Redesigning a nanobody against an anti-sigma factor antagonist

Our target is an anti-sigma factor antagonist from a Solirubrobacterales bacterium, possibly just one domain of it.

Target sequence: MQCAATPLRIETVERGGSLVLVVEGELDIATSPALDEALVRARATNAPRIVVQLDGVSFIDSTGLHVLIKHTGATVGHARIHLTKGSPQTQRLFELSGAFDYLPFVVD

Starting nanobody: QVQLQESGGGLVQPGGSLRLSCAASGTTISSKGLGWYRQAPGKERELVASIFSNGFTFYAESVEGRFTISRDNVKNTLYLQMNSLKPEDTAMYYCRDFMEPSWGQGTQVTVSS

Structure prediction before any mutation:
């Protein structure tokens, strides 16, 4: 189903052996499939580390959060995919959802 | 040692309902992040529903509004209520503790007319 034009932009860049997905915009039912597809493609590469940069994300709903859990929550202690924490509002969402302890955040 | 045992699968017609159970032993599920996954033939396992210790739940778009994950802390059992089943829901279903590397035997759900 074609949803309203709420743009999500994903730029893929390589930094020091990591593949970085720079995500900007809103993650909701309309846009989360784009992130899901980008992560599937990133996982198919040989990059030893993938970083999802959420600093440009202005909104995440439960569909967006599901995609993040899907790609990060199955790896015990050896996550290949890491997330930045994003804005304070995004961090608060992760905490309130109960997912914060299960998401592999980069250490600054 | 944590062990999770899936049950409740079966053959059902489109539009039907099933409730899957995941009985836990060796741990208390109330403090854990848990999920239901499914694997159709020739495809990789996919997460369809998750529940966290605070009770919040999350769903794949394809099952939102039709599936409900829940747990019963007294029975130490995780559930997946599946309503309005479609042929594309046919798969082997697995429950999993997100921090555990191993998979159970699964329970088969087949939706066909």
């Amino acid at each position: 189903m074609q949803c309203a034009a709420t743009p999500l932009r994903i730029e893929t860049v390589e930094r020091g052996g990591s593949l970085v997905l720079v995500v900007e915009g809103e993650l909701d039912i309309a846009t989360s499939p784009a992130l899901d597809e980008a992560l599937v493609r990133a996982r198919a590469t040989n990059a030893p580390r993938i970083v999802v940069q959420l600093d440009g994300v202005s909104f995440i709903d439960s569909t967006g959060l599901h995609v993040l859990i899907k790609h990060t929550g199955a790896t015990v202690g050896h996550a290949r995919i890491h997330l930045t924490k994003g804005s304070p509002q995004t961090q608060r969402l992760f905490e309130l959802s109960g997912a914060f302890d299960y998401l592999p955040f980069v250490v600054d | 040692q944590v062990q999770l045992q899936e049950s409740g699968g079966g053959l059902v017609q489109p539009g039907g309902s099933l409730r899957l159970s995941c009985a836990a032993s060796g741990t208390t599920i109330s403090s854990k992040g848990l999920g239901w996954y499914r694997q159709a033939p020739g495809k990789e396992r996919e997460l369809v529903a998750s529940i966290f210790s605070n009770g919040f739940t999350f769903y794949a778009e394809s099952v939102e509004g039709r599936f409900t994950i829940s747990r019963d802390n007294v029975k130490n059992t995780l559930y997946l209520q599946m309503n309005s089943l479609k042929p594309e829901d046919t798969a082997m279903y697995y429950c999993r503790d997100f921090m555990e590397p191993s998979w159970g035997q699964g329970t088969q759900v087949t939706v066909s007319s």

The target's site is mostly helical, including S62, L65, H66, I69, K70, L93, L96, S97, A99, D101 and Y102, with I29 and G98 in loops. Numbering runs sequentially along each chain, without an antibody scheme. Every structure and outcome here is a model's prediction, and none is measured. All replacements are in the nanobody, and each mutant is compared with the baseline, the best design so far.

Problem: Is predicted binding increased, decreased or unchanged by F56L, Y59F and E100L?

Solution: Decreased. In CDR2, F56 packs against the target's L96 and S97, while Y59 only grazes its H66; E100 in CDR3 has no lasting contact. Leucine may cover F56's patch less well, but the mutant cannot be placed reliably, so the cause is uncertain.

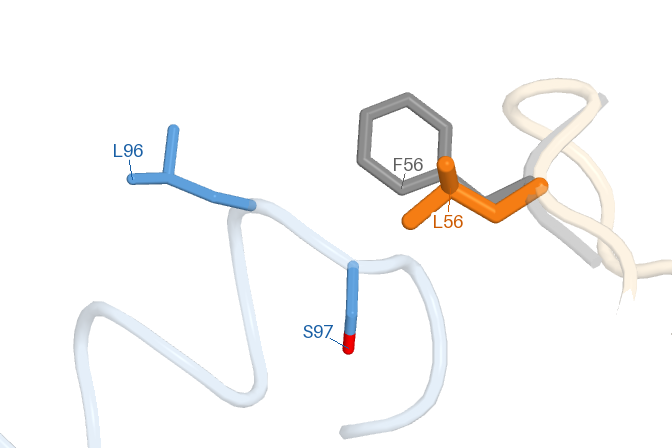
F56L near the target's L96 and S97, with the old side chain gray, the new one orange and target residues blue. Throughout, dashed lines are the polar contacts of just the one model drawn; the text follows the consensus of the predictions, so the two can differ.

Problem: Is N54F predicted to be affinity-enhancing, affinity-reducing or neutral?

Solution: About neutral. N54 in CDR2 hydrogen-bonds to the backbone of the target's L96 and S97. Phenylalanine cannot, and merely brushes E95, L96 and G98, so those bonds seem dispensable here. We keep N54.

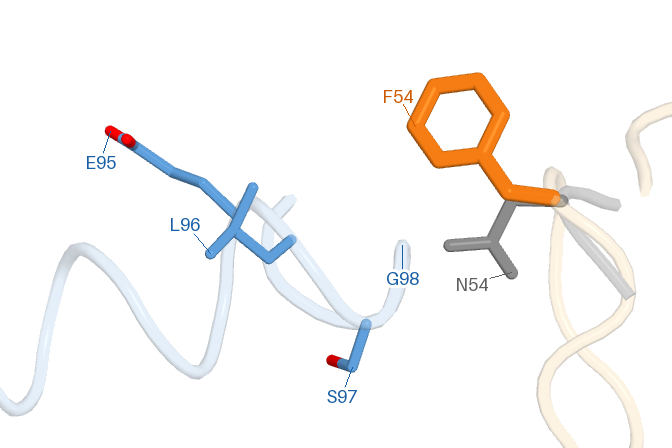
N54F with target residues E95, L96, S97 and G98.

Problem: Do F56W, F58L and Y59F weaken predicted binding?

Solution: Yes, they do. F58 in CDR2 lies against the target's S62, L65, I69 and S97. Shrinking it while enlarging F56 may spoil the fit, though no dependable pose emerges to show how.

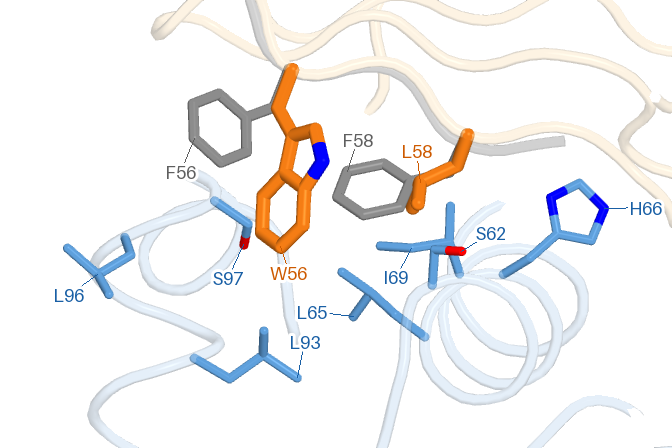
F58L and F56W amid the target's S62, L65, I69, L96 and S97.

Problem: Would K32W with Y59T likely compromise the modelled hold on the target?

Solution: Yes, likely so. K32 in CDR1 scarcely reaches the target's Y102, and Y59 is similarly peripheral. Such faint contacts do not explain why this mutant finds no convincing placement.

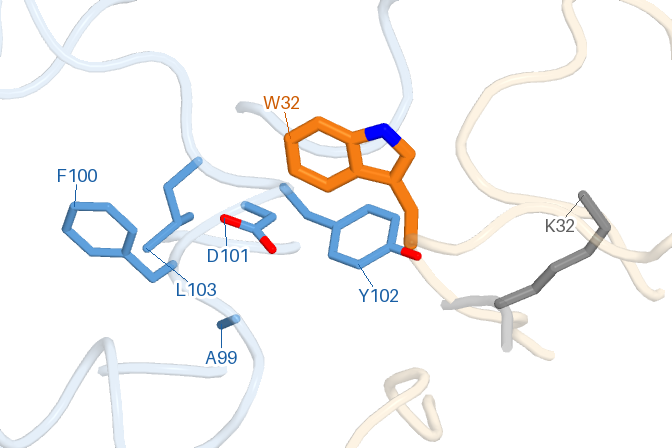
K32W laid onto the baseline's pose, near the target's A99, D101 and Y102.

Problem: Good or bad for predicted binding: K32M with F52Y?

Solution: Bad. F52 in CDR2 nestles against the target's I69, G98, A99 and Y102. Tyrosine may push a hydroxyl into this largely nonpolar patch, but the pose is uncertain and K32M could contribute.

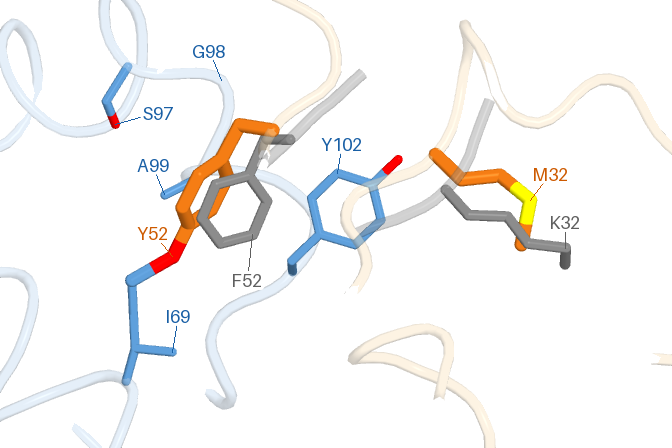
F52Y and K32M with the target's I69, G98, A99 and Y102.

Problem: How do G33L and F98N alter the computed interaction?

Solution: It is diminished. G33 in CDR1 makes a backbone hydrogen bond to the target's Y102, and F98 in CDR3 rests on that same residue. Leucine may crowd the bond, and asparagine gives up an aromatic face; the unresolved pose leaves both possibilities open.

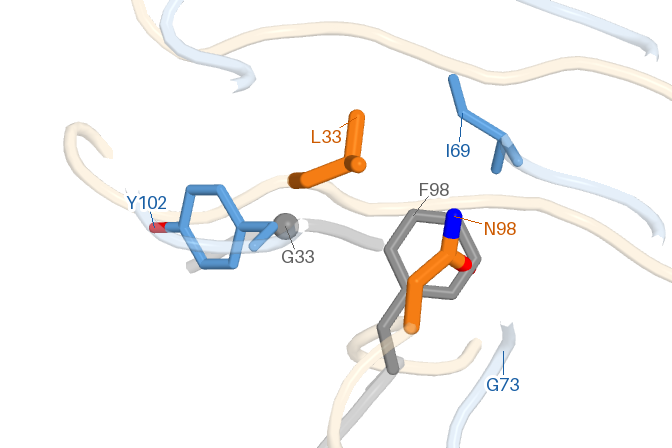
F98N and G33L near the target's I69, G73 and Y102.

Problem: Classify the effect of Y59F with M99R on predicted binding.

Solution: Increased. M99 in CDR3 touches only the target's Y102. Arginine keeps that contact, packs against D101 and hydrogen-bonds to its backbone, while position 59 still just skims H66. A long, positive side chain plausibly suits this acidic spot, though neither replacement is tested alone. Both enter the baseline.

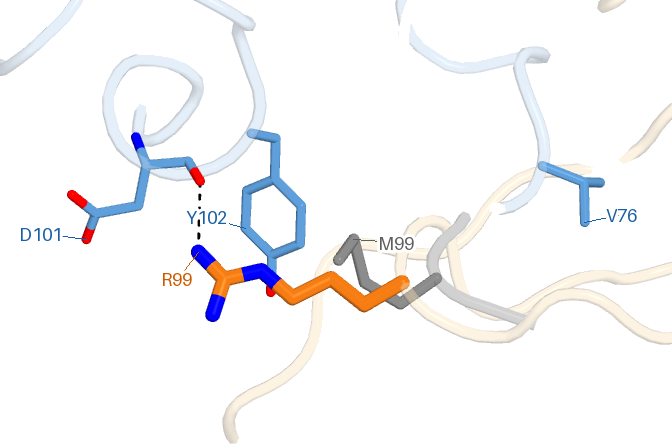
M99R with the target's V76, D101 and Y102.

Problem: Does the F58H, F98H mutant come out affinity-enhancing, affinity-reducing or neutral in prediction?

Solution: Affinity-reducing. Both phenylalanines lean on the target's I69, and F98 also meets Y102. More polar histidine rings may suit these greasy surfaces poorly, although we have no trustworthy pose to check.

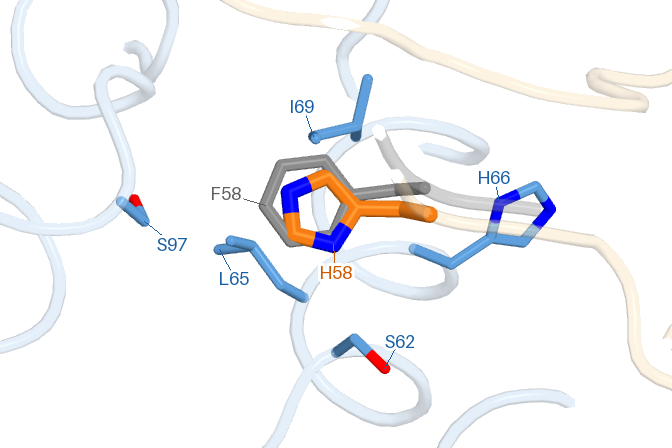
F58H beside the target's S62, L65, H66, I69 and S97.

Problem: Do F52Y, F59G and R99G weaken modelled binding?

Solution: Yes, severely. R99G removes the side chain that reaches the target's D101, F52Y again adds a hydroxyl to a nonpolar contact, and F59G may loosen CDR2. The mutant has no settled position, and we cannot apportion the loss.

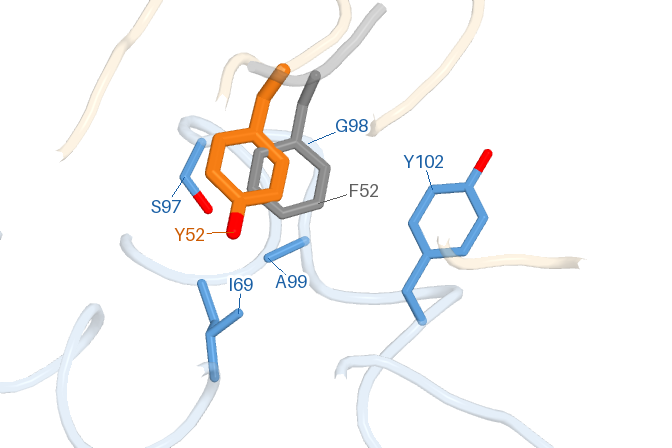
F52Y among the target's I69, S97, G98, A99 and Y102.

Problem: Would G33M with F52Q be expected to compromise the hold?

Solution: Yes, and greatly. Methionine adds bulk where glycine's backbone meets the target's Y102, and glutamine swaps F52's ring for a polar amide. Either could account for the lack of a credible pose.

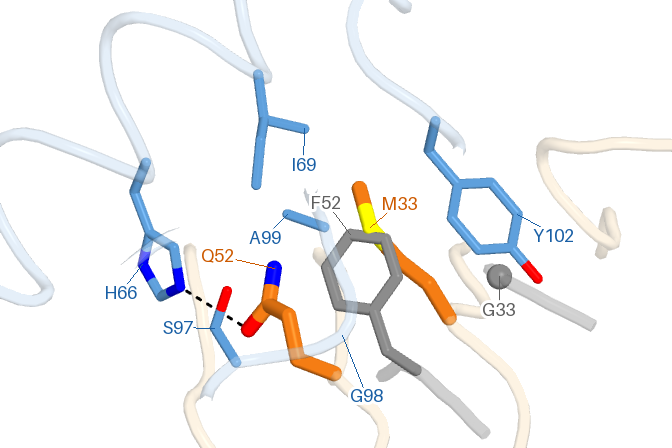
F52Q and G33M near the target's I69, A99 and Y102.

Problem: Good or bad for computed binding: S53R?

Solution: Neither, really. S53 in CDR2 has no persistent contact, whereas arginine forms a salt bridge with the target's D101 and a hydrogen bond to the backbone of G98. Meanwhile the nanobody's N54 loses its bond to S97, perhaps offsetting the gain. The baseline stands.

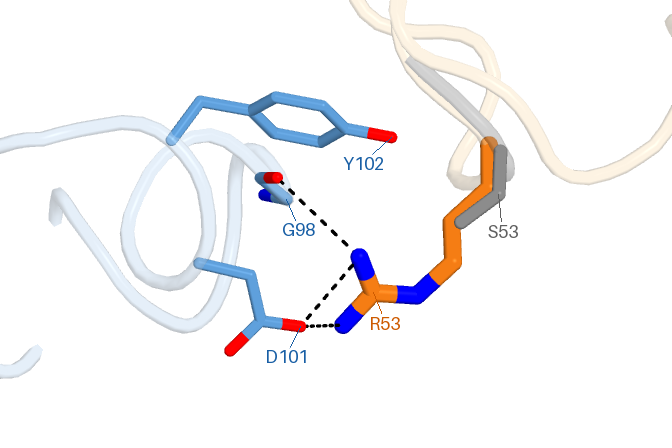
S53R with the target's G98, D101 and Y102.

Problem: State how G33I, N54L and R96I alter the predicted interaction.

Solution: It is sharply diminished, with no reliable pose. R96 in CDR3 hydrogen-bonds to the backbone of the target's G73 and touches A74. Isoleucine cannot make that bond, leucine cannot make N54's, and position 33 again gains bulk. Since N54F is tolerated, suspicion falls more on the other two.

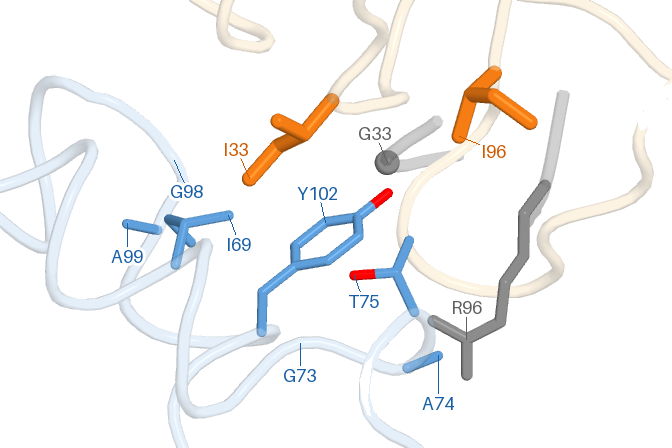
G33I and R96I near the target's G73, A74 and Y102.

Problem: Is predicted binding increased, decreased or unchanged by F52L with P101S?

Solution: Greatly decreased. The nanobody's P101, in CDR3, hardly reaches the target's V76, while F52 is central. Leucine is hydrophobic but may not substitute for a flat ring; losing proline could also reshape CDR3. No firm pose tells us which matters.

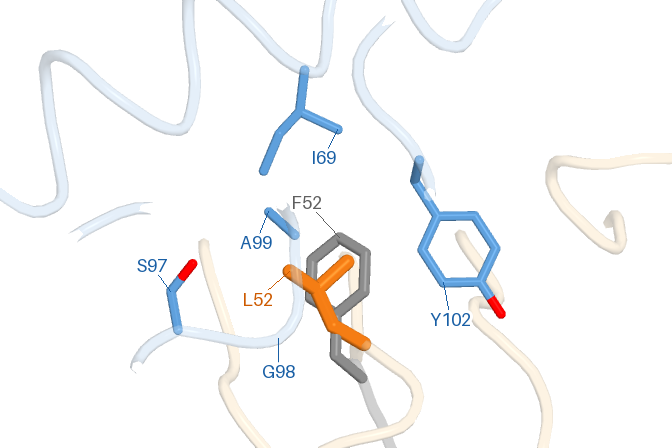
F52L laid onto the baseline's pose, with the target's I69, A99 and Y102.

Problem: Classify F58G as affinity-enhancing, affinity-reducing or neutral in the model.

Solution: Strongly affinity-enhancing. The ring's packing disappears, but G58's backbone hydrogen-bonds to the target's H66, as does the nanobody's S50. S53 gains a backbone-to-backbone bond with the target's S97, F52 trades G98 and A99 for L65, and N54 loses its bond to L96. Removing the side chain probably lets CDR2 settle closer, which leucine and histidine would not allow. F58G joins the baseline.

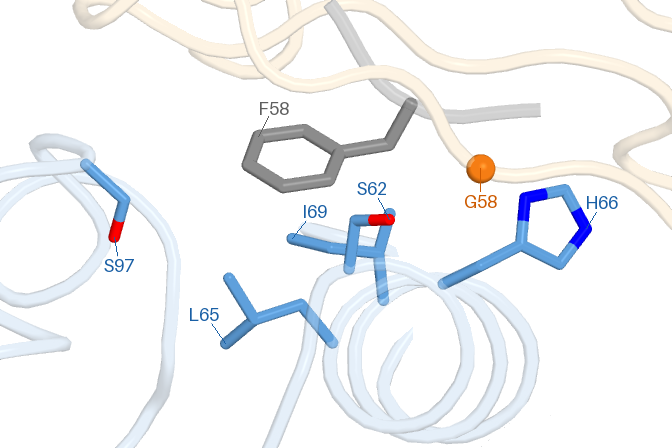
F58G with the target's S62, L65, H66, I69 and S97.

Problem: Do S31R and S53R weaken predicted binding?

Solution: No, they strengthen it. Position 31 in CDR1 only grazes the target's Y102, before and after. R53 keeps the backbone pairing with S97 and exchanges serine's other hydrogen bonds, to S97 and Y102, for packing on S97 and G98 and a salt bridge with D101. S53R alone was neutral earlier, so the shifted CDR2 or S31R may make the difference. Both replacements stay.

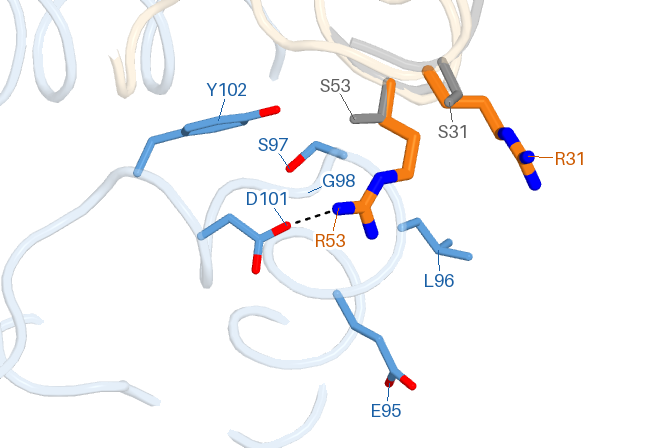
S53R and S31R near the target's S97, G98, D101 and Y102.

Problem: Would G55D, F59Y and E100S likely compromise the modelled hold?

Solution: Unlikely; it is predicted to tighten. Positions 55 in CDR2 and 100 in CDR3 make no steady contact either way, and the restored Y59 still only skims the target's H66. Elsewhere, F52 regains A99, F56 gains packing on L96, and N54 swaps packing on L96 and S97 for a hydrogen bond to L96's backbone; framework L47 loses its backbone bond to H66. The effect looks indirect, and all three are kept.

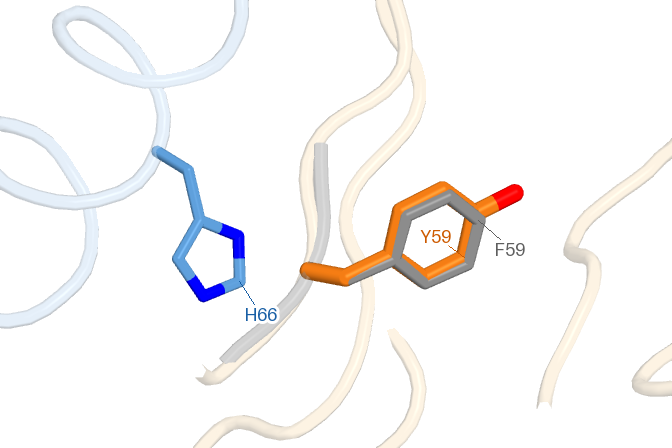
F59Y beside the target's H66.

That mutant is the best overall, with a confidently modelled interface and far better predicted binding than the start. It carries S31R, S53R, G55D, F58G, M99R and E100S.

Final nanobody: QVQLQESGGGLVQPGGSLRLSCAASGTTISRKGLGWYRQAPGKERELVASIFRNDFTGYAESVEGRFTISRDNVKNTLYLQMNSLKPEDTAMYYCRDFRSPSWGQGTQVTVSS

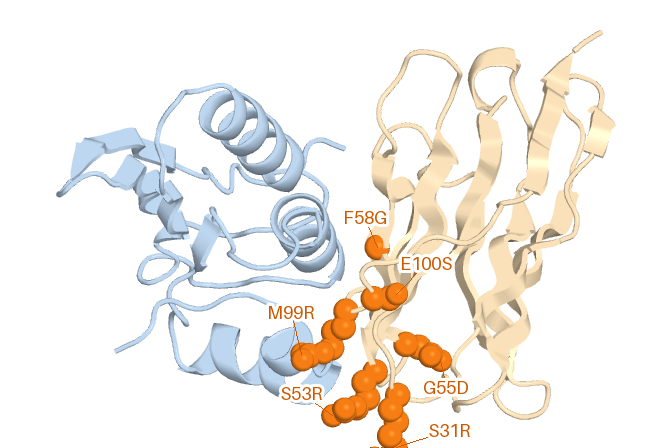
The final complex, with the target pale blue, the nanobody pale orange and side chains that differ from the start as orange spheres.

What does this target want? The predictions favor phenylalanines at nanobody positions 52, 56 and 98, covering the target's L65, I69, L93, L96 and Y102. They favor glycine at 58, the clearest single gain, with S50 and the backbone at 58 and 60 bonding to the target's H66. Glycine also suits 33, whose backbone meets Y102, and arginines at 53 and 99 reach the target's D101.

They disfavor bulk at 33 and 58 and replacements for the three phenylalanines, although the evidence at 33 and at those rings comes only from combined changes. Above all, they favor a close fit of CDR2, even at the price of a large hydrophobic contact.